Mutating a nanobody against a bacterial DUF4351 protein

A glutamine in a loop between helices stood out at this site, because the starting nanobody gathered its CDR2 around it with both side-chain and backbone hydrogen bonds. It belongs to the target, a bacterial DUF4351 domain-containing protein, of which the sequence here may be a single domain. All structures and binding effects below were predicted by computation, and none was measured.

Target sequence: MLMTVAERLEKRGEARGRVEGEAKGRNAILSRQLAKRFGQDIFDISLQERLRSATPEQLDHWAERILDAKTLEEVFEE

Starting nanobody: QVQLQESGGGLVQAGGSLRLSCAASGNTISDDIIGWYRQAPGKEREFVAAINDEDKPSYADSVKGRFTISRDNAKNTVYLQMNSLKPEDTAVYYCASIQYFYWGQGTQVTVSS

A model of the two together, with the target as the first chain:
């Protein structure tokens, strides 16, 4: 049985909401970890925009980097 | 949808005090890091103070000892008590959700000499 147009639009909306929720959750955790390691005063406008615009994959990558980084800048290096 | 609204700004003489409020609606701030920032004319917005979900405060060096940040989770509000104000403190003050990227509209603080 083929899905209706309405069902396809609903699934697309659900998938988009899930991706946004995953990024929001990842950002909350990463921001807290960054604050604990490097201080709450690091969140200038540039850093906040970088975190806001990041994909879940980027956030996951940086979450791994924070374990080994010696400086804030090293977290965001490739 | 979260909204942040600053209030409490105004005109004050040097040496005076003001208390700013950052009221949140649409979501609780109890699990968030809330920051105060300020922007003077012609300058970039800069960090002033932050408070985390464990009520641990942090301050920029230029305001340590003069400003106190606090949180009232029952009112979903963060406060910035500003004492011993200087003309250099003149700016628009913004509160922000660091973890969720929401900004208020800003409140003007003007300190006359």
């Amino acid at each position: 049985m083929l899905m209706t147009v309405a069902e396809r639009l609903e699934k697309r909306g659900e998938a988009r909401g899930r991706v946004e929720g995953e990024a929001k959750g990842r950002n909350a955790i990463l921001s807290r970890q960054l604050a604990k390691r490097f201080g709450q005063d690091i969140f200038d406008i540039s850093l906040q925009e970088r975190l806001r615009s990041a994909t879940p994959e980027q956030l996951d990558h940086w979450a791994e980097r924070i374990l080994d980084a010696k400086t804030l800048e090293e977290v965001f290096e490739e | 949808q979260v909204q942040l609204q600053e209030s409490g700004g105004g005109l004050v003489q040097a040496g005076g005090s003001l208390r700013l409020s950052c009221a949140a609606s649409g979501n609780t701030i109890s699990d968030d890091i809330i920051g105060w920032y300020r922007q003077a004319p012609g300058k970039e917005r800069e960090f002033v103070a932050a408070i985390n979900d464990e009520d641990k405060p942090s301050y920029a060096d230029s305001v340590k000892g003069r400003f106190t940040i606090s949180r009232d989770n029952a009112k979903n509000t963060v406060y910035l008590q500003m004492n011993s104000l200087k003309p250099e403190d003149t700016a628009v003050y913004y509160c922000a959700s660091i973890q969720y990227f929401y900004w208020g509209q800003g409140t003007q603080v003007t300190v006359s000499s």

Numbering runs sequentially along each chain, with no antibody scheme. The glutamine is target Q40. Nearby, the binder's framework met target D41, F43, I45 and Q48, while CDR3 reached target N27, A28, F43, L51 and R52. Each variant was compared with the working design, meaning the best so far, and only beneficial changes were carried forward.

A50V, in the binder's CDR2, was predicted to be neutral. Alanine had only grazed target Q40, whereas valine rested against it, and the CDR3 backbone gained hydrogen bonds to target N27. The added contacts brought no clear advantage, so alanine stayed.

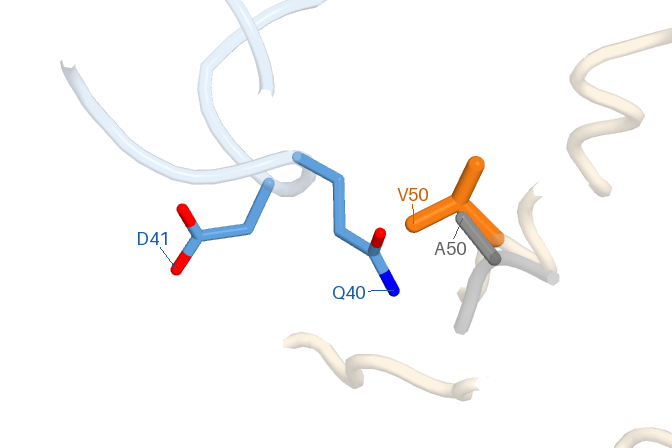
A50V beside target Q40 and D41, with the old side chain in gray, the new one in orange and target residues in blue. These views use one predicted model apiece and draw its polar contacts as dashes; the description keeps to bonds found in a majority of the models.

I51K, also in CDR2, was predicted to strengthen binding and entered the working design. Neither side chain did more than brush target Q40. However, the backbone of binder N52 gained a hydrogen bond to Q40, and binder S58 settled against target D41, so any benefit may have come indirectly, through the seating of the loop.

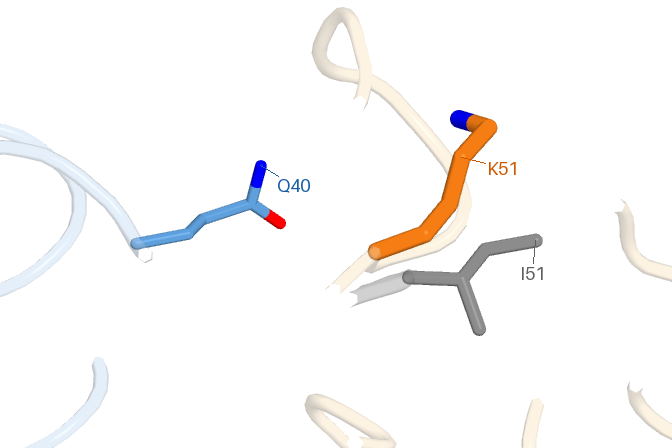
I51K shown with target Q40.

Q99I and F101Q, made together in CDR3, were predicted to be beneficial, and both were kept. At position 99, isoleucine gave up glutamine's hydrogen bonds to target R32 and the A28 backbone, and lay along the helix at A28, S31 and R32. At 101, phenylalanine had leaned on target N27, L51 and R52, while glutamine hydrogen-bonded to N27 and stayed against R52. Target R32 also gained a salt bridge from binder D31 and a hydrogen bond from binder Y100. Neither mutation can be credited alone.

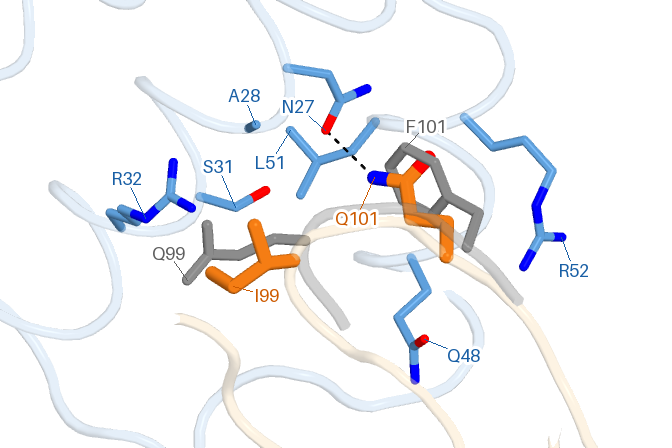
Q99I and F101Q among target N27, A28, S31, R32, L51 and R52.

D55G in CDR2 was predicted to be neutral. The aspartate had been at the fringe of target K36 and Q40, and glycine made no lasting contact. Although binder N52 lost its backbone hydrogen bond to Q40, the acidic side chain appeared dispensable.

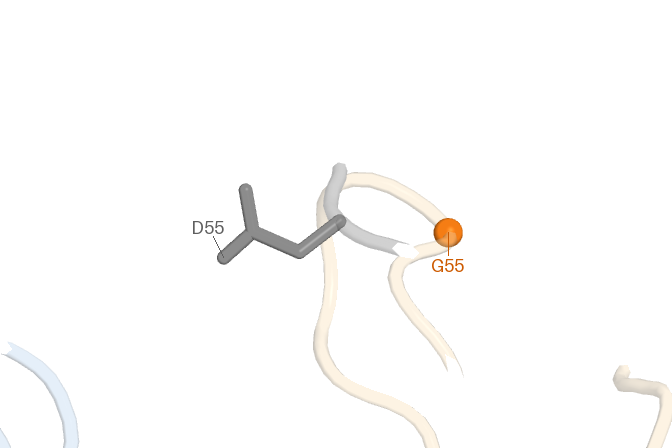
D55G, with the old binder laid onto the new pose and no target residue near enough to draw.

T28S in CDR1 left predicted binding about the same. Neither residue engaged the target steadily, so removing a methyl group had little to disturb.

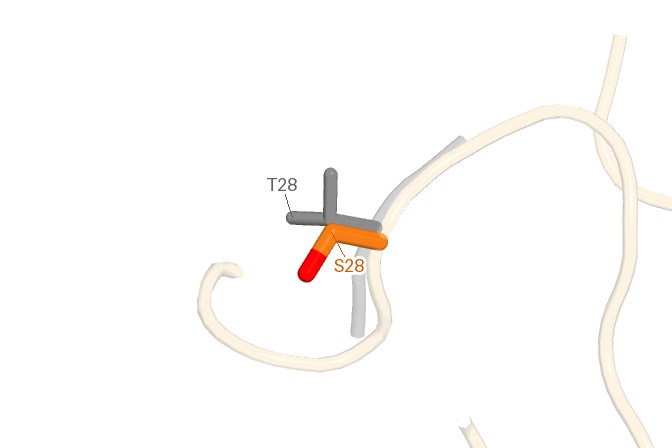
T28S, with no target residue close enough to show.

S97G in CDR3 was predicted to be neutral. This position stayed off the target before and after. The salt bridge from binder D31 to target R32 disappeared without evident cost, suggesting that it contributed little.

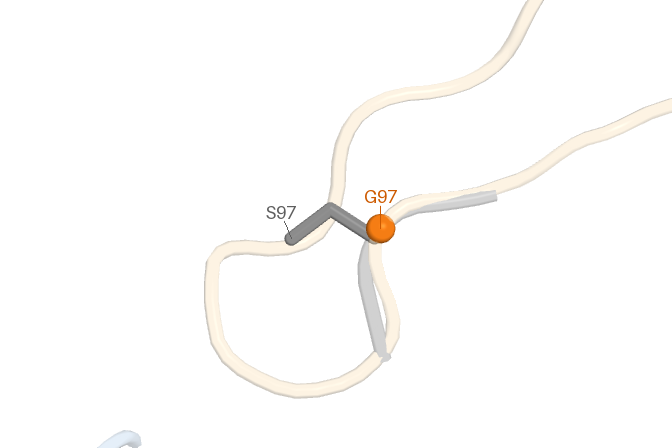
S97G, with no target residue within drawing range.

I33F in CDR1 was predicted to be strongly deleterious. Isoleucine had rested against target Q40, but with phenylalanine the nanobody could not be placed reliably. A rigid aromatic ring may be too large for the space beside the target loop.

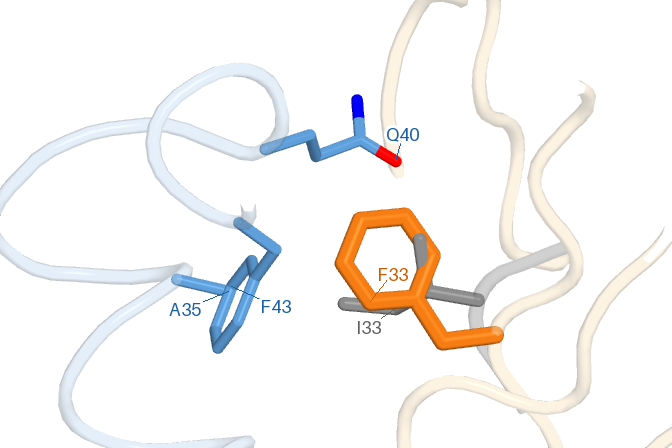
I33F near target A35, Q40 and F43.

The combination of D55S in CDR2 and I99D in CDR3 was predicted to weaken binding greatly, and it gave no trustworthy model of the complex. Binder D55 had been peripheral, whereas I99 had covered target A28, S31 and R32. Since position 55 had tolerated glycine, I99D is the likelier cause, though it was not isolated. Burying a carboxylate against that helix could be costly even with an arginine nearby.

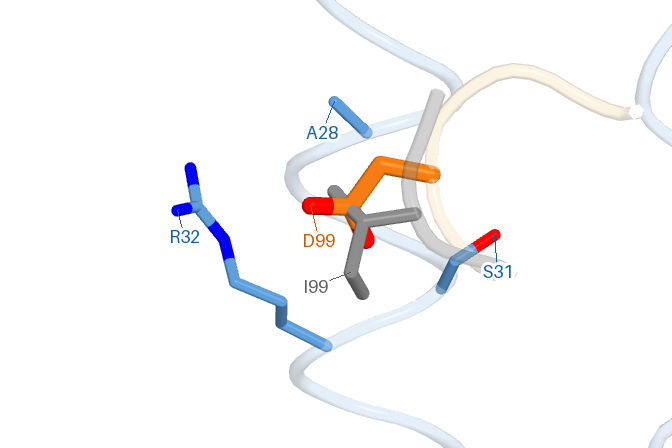
I99D with target A28, S31 and R32.

S58R, at the end of CDR2, was predicted to weaken binding. Serine had hydrogen-bonded to target Q40 and touched D41. Arginine lay against both but lost the hydrogen bond, and it formed no salt bridge with D41. A new salt bridge between binder D55 and target K36 did not compensate.

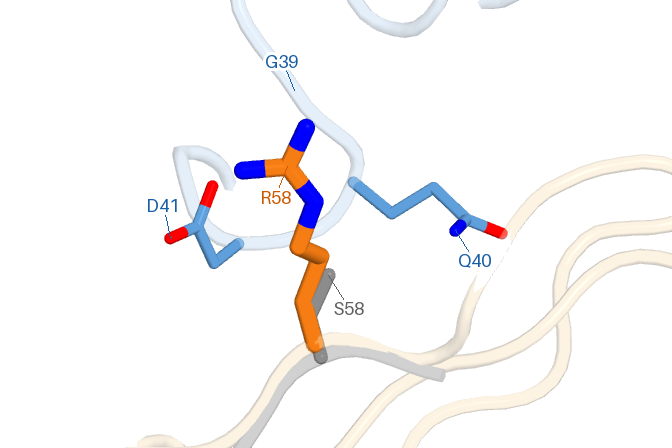
S58R beside target G39, Q40 and D41.

I33V was predicted to be deleterious. Valine still touched target Q40, while farther away binder Q101 lost contact with target R52 and binder W103 gained contact with target Q48. The contacts give no clear cause, but together with I33F the result suggests a close fit to isoleucine's size.

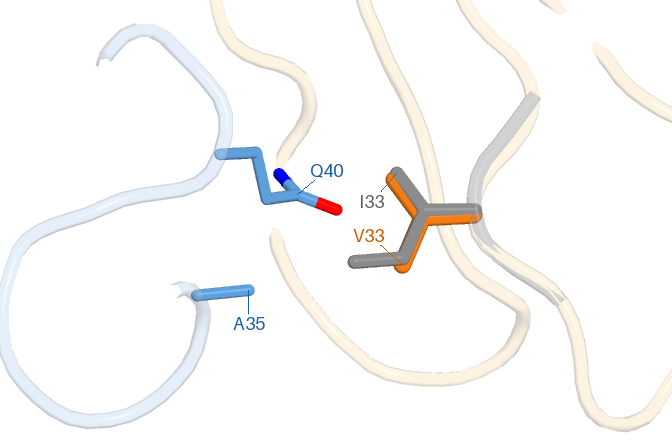
I33V with target A35 and Q40.

I98Y in CDR3 was predicted to weaken binding sharply. Isoleucine had made a hydrophobic contact with target F43, and the tyrosine variant had no dependable binding arrangement. Its larger ring and polar tip may not fit beside that phenylalanine.

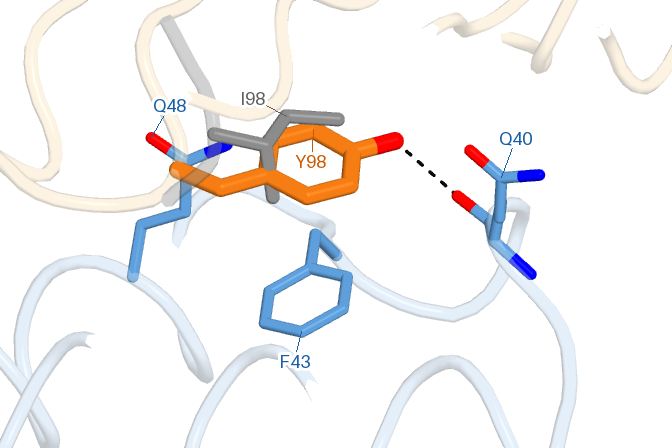
I98Y near target Q40, F43 and Q48.

Y100G in CDR3 was predicted to be neutral, so tyrosine remained. The ring's contact with target A28 and the hydrogen bond to R32 were lost, as was binder D31's salt bridge. In exchange, the glycine backbone hydrogen-bonded to target K24, which may have offset the losses.

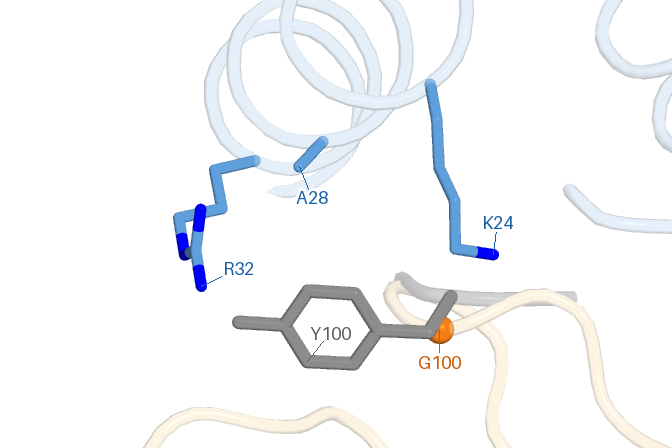
Y100G with target K24, A28 and R32.

S58H was predicted to be deleterious. Histidine preserved the hydrogen bond to target Q40 and lay against both Q40 and D41. Keeping that bond was therefore not enough, and added bulk is the simpler explanation for both histidine and arginine.

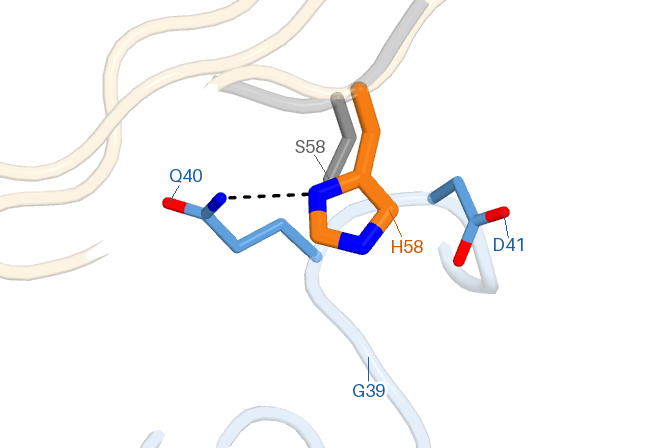
S58H next to target G39, Q40 and D41.

A50K was predicted to be highly deleterious. Alanine had sat just within reach of target Q40, and lysine left the binding mode unresolved. Given that valine was tolerated, this spot probably accepts a small nonpolar group but not a long, charged one.

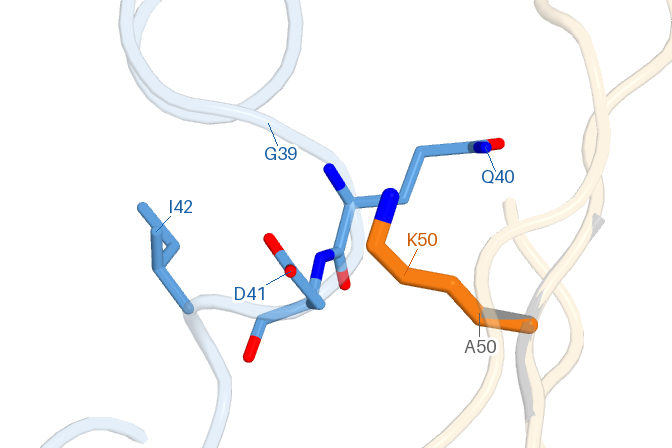
A50K laid onto the earlier design's pose, with target G39, Q40, D41 and I42.

T28S together with the reversion K51I was predicted to be neutral, and the working design kept T28 and K51. Binder position 28 remained off the target, and 51 still only skimmed target Q40. Binder N52 traded its backbone hydrogen bond to Q40 for a side-chain one. With T28S already neutral alone, this casts doubt on how much the lysine mattered once CDR3 had changed.

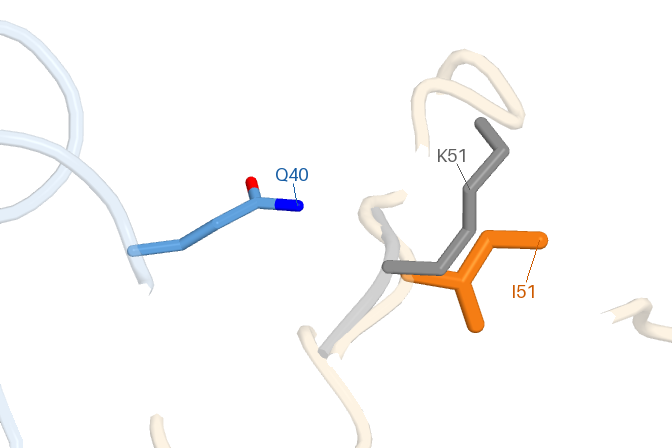
K51I shown with target Q40.

I98S was predicted to weaken binding. Serine still touched target F43, and binder Y37 gained contact with that ring while losing its hydrogen bond to target Q48. A small polar residue probably covers the phenylalanine less well than isoleucine does.

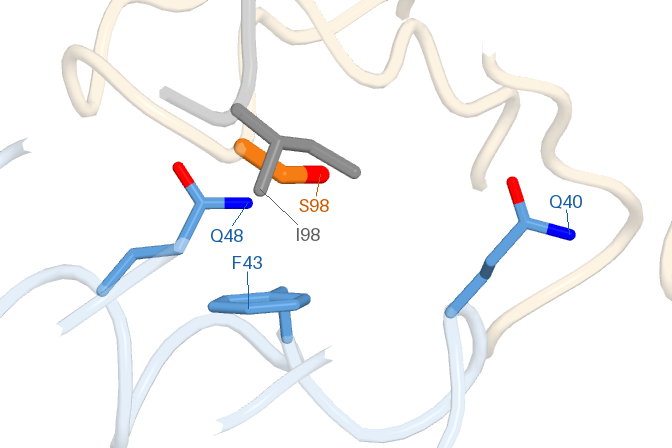
I98S beside target Q40, F43 and Q48.

Q101R was predicted to strengthen binding and was carried forward. Arginine retained glutamine's hydrogen bond to target N27 and its contact with R52, and added a hydrogen bond to S31 and contact with L51. Binder Y37 also came to rest against target I45. Arginine seemed to combine the merits of its predecessors, with a long aliphatic stem for packing, as phenylalanine had packed, and a polar tip for hydrogen bonding.

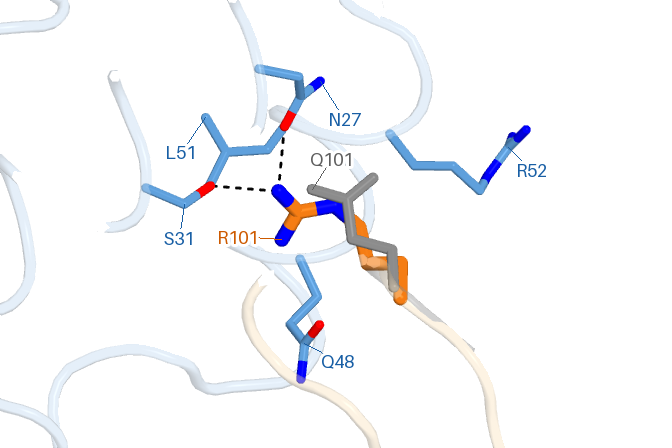
Q101R among target N27, S31, Q48, L51 and R52.

S58Y was predicted to be severely deleterious. Serine had nestled against target Q40 and D41 while hydrogen-bonding to Q40, and with tyrosine no reliable complex emerged. This agreed with the other substitutions here in suggesting very little room.

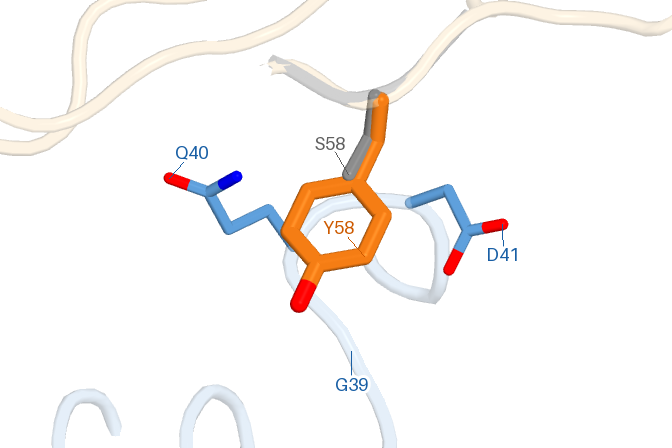
S58Y laid onto the earlier design's pose, with target G39, Q40 and D41.

Y100M was predicted to weaken binding greatly. Tyrosine had touched target A28 and hydrogen-bonded to R32, whereas methionine found no stable partner. Binder D31 lost its salt bridge to R32 and binder Y37 left target I45, although binder E54 gained a salt bridge to target K36. Losing the ring cannot be the whole explanation, since glycine was tolerated before Q101R. Perhaps glycine allowed a backbone adjustment that methionine could not make.

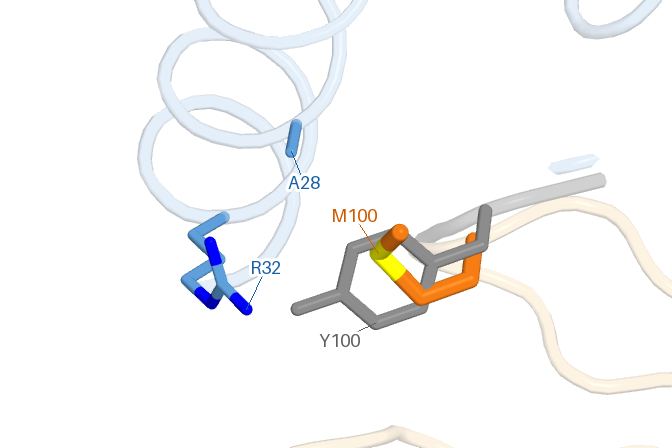
Y100M with target A28 and R32.

The best design overall carried I51K, Q99I and F101R, the last reached by way of glutamine. It was predicted to bind far better than the starting nanobody, with moderate confidence in the modelled interface.

Final sequence: QVQLQESGGGLVQAGGSLRLSCAASGNTISDDIIGWYRQAPGKEREFVAAKNDEDKPSYADSVKGRFTISRDNAKNTVYLQMNSLKPEDTAVYYCASIIYRYWGQGTQVTVSS

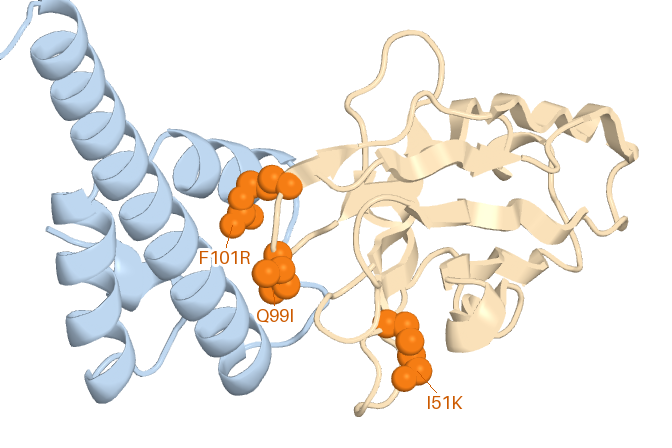
The whole final complex, with the target in pale blue, the binder in pale orange and side chains that differ from the start as orange spheres.

Around target Q40 and D41, the predictions favor a close fit: a small hydrogen-bonding serine at binder position 58, isoleucine at 33 and a small nonpolar residue at 50, with the backbones of binder N52 and K56 also bonding to Q40. Target F43 was best served by a medium-sized aliphatic residue, isoleucine, at 98. The binder's framework residues Y37, R45, F47 and W103 covered the stretch from target D41 to Q48, but were never varied.

On the target's helices, the predictions favor arginine at 101, spanning target N27, S31, L51 and R52, and probably isoleucine at 99 against A28, S31 and R32, although that position was only changed in pairs. Tyrosine or glycine was acceptable at 100. The predictions argue against bulk at 58, aromatic or smaller residues at 33 and 98, lysine at 50, methionine at 100 and probably aspartate at 99. Salt bridges at the rim came and went without tracking the outcome, so side-chain fit appears the better guide to this target.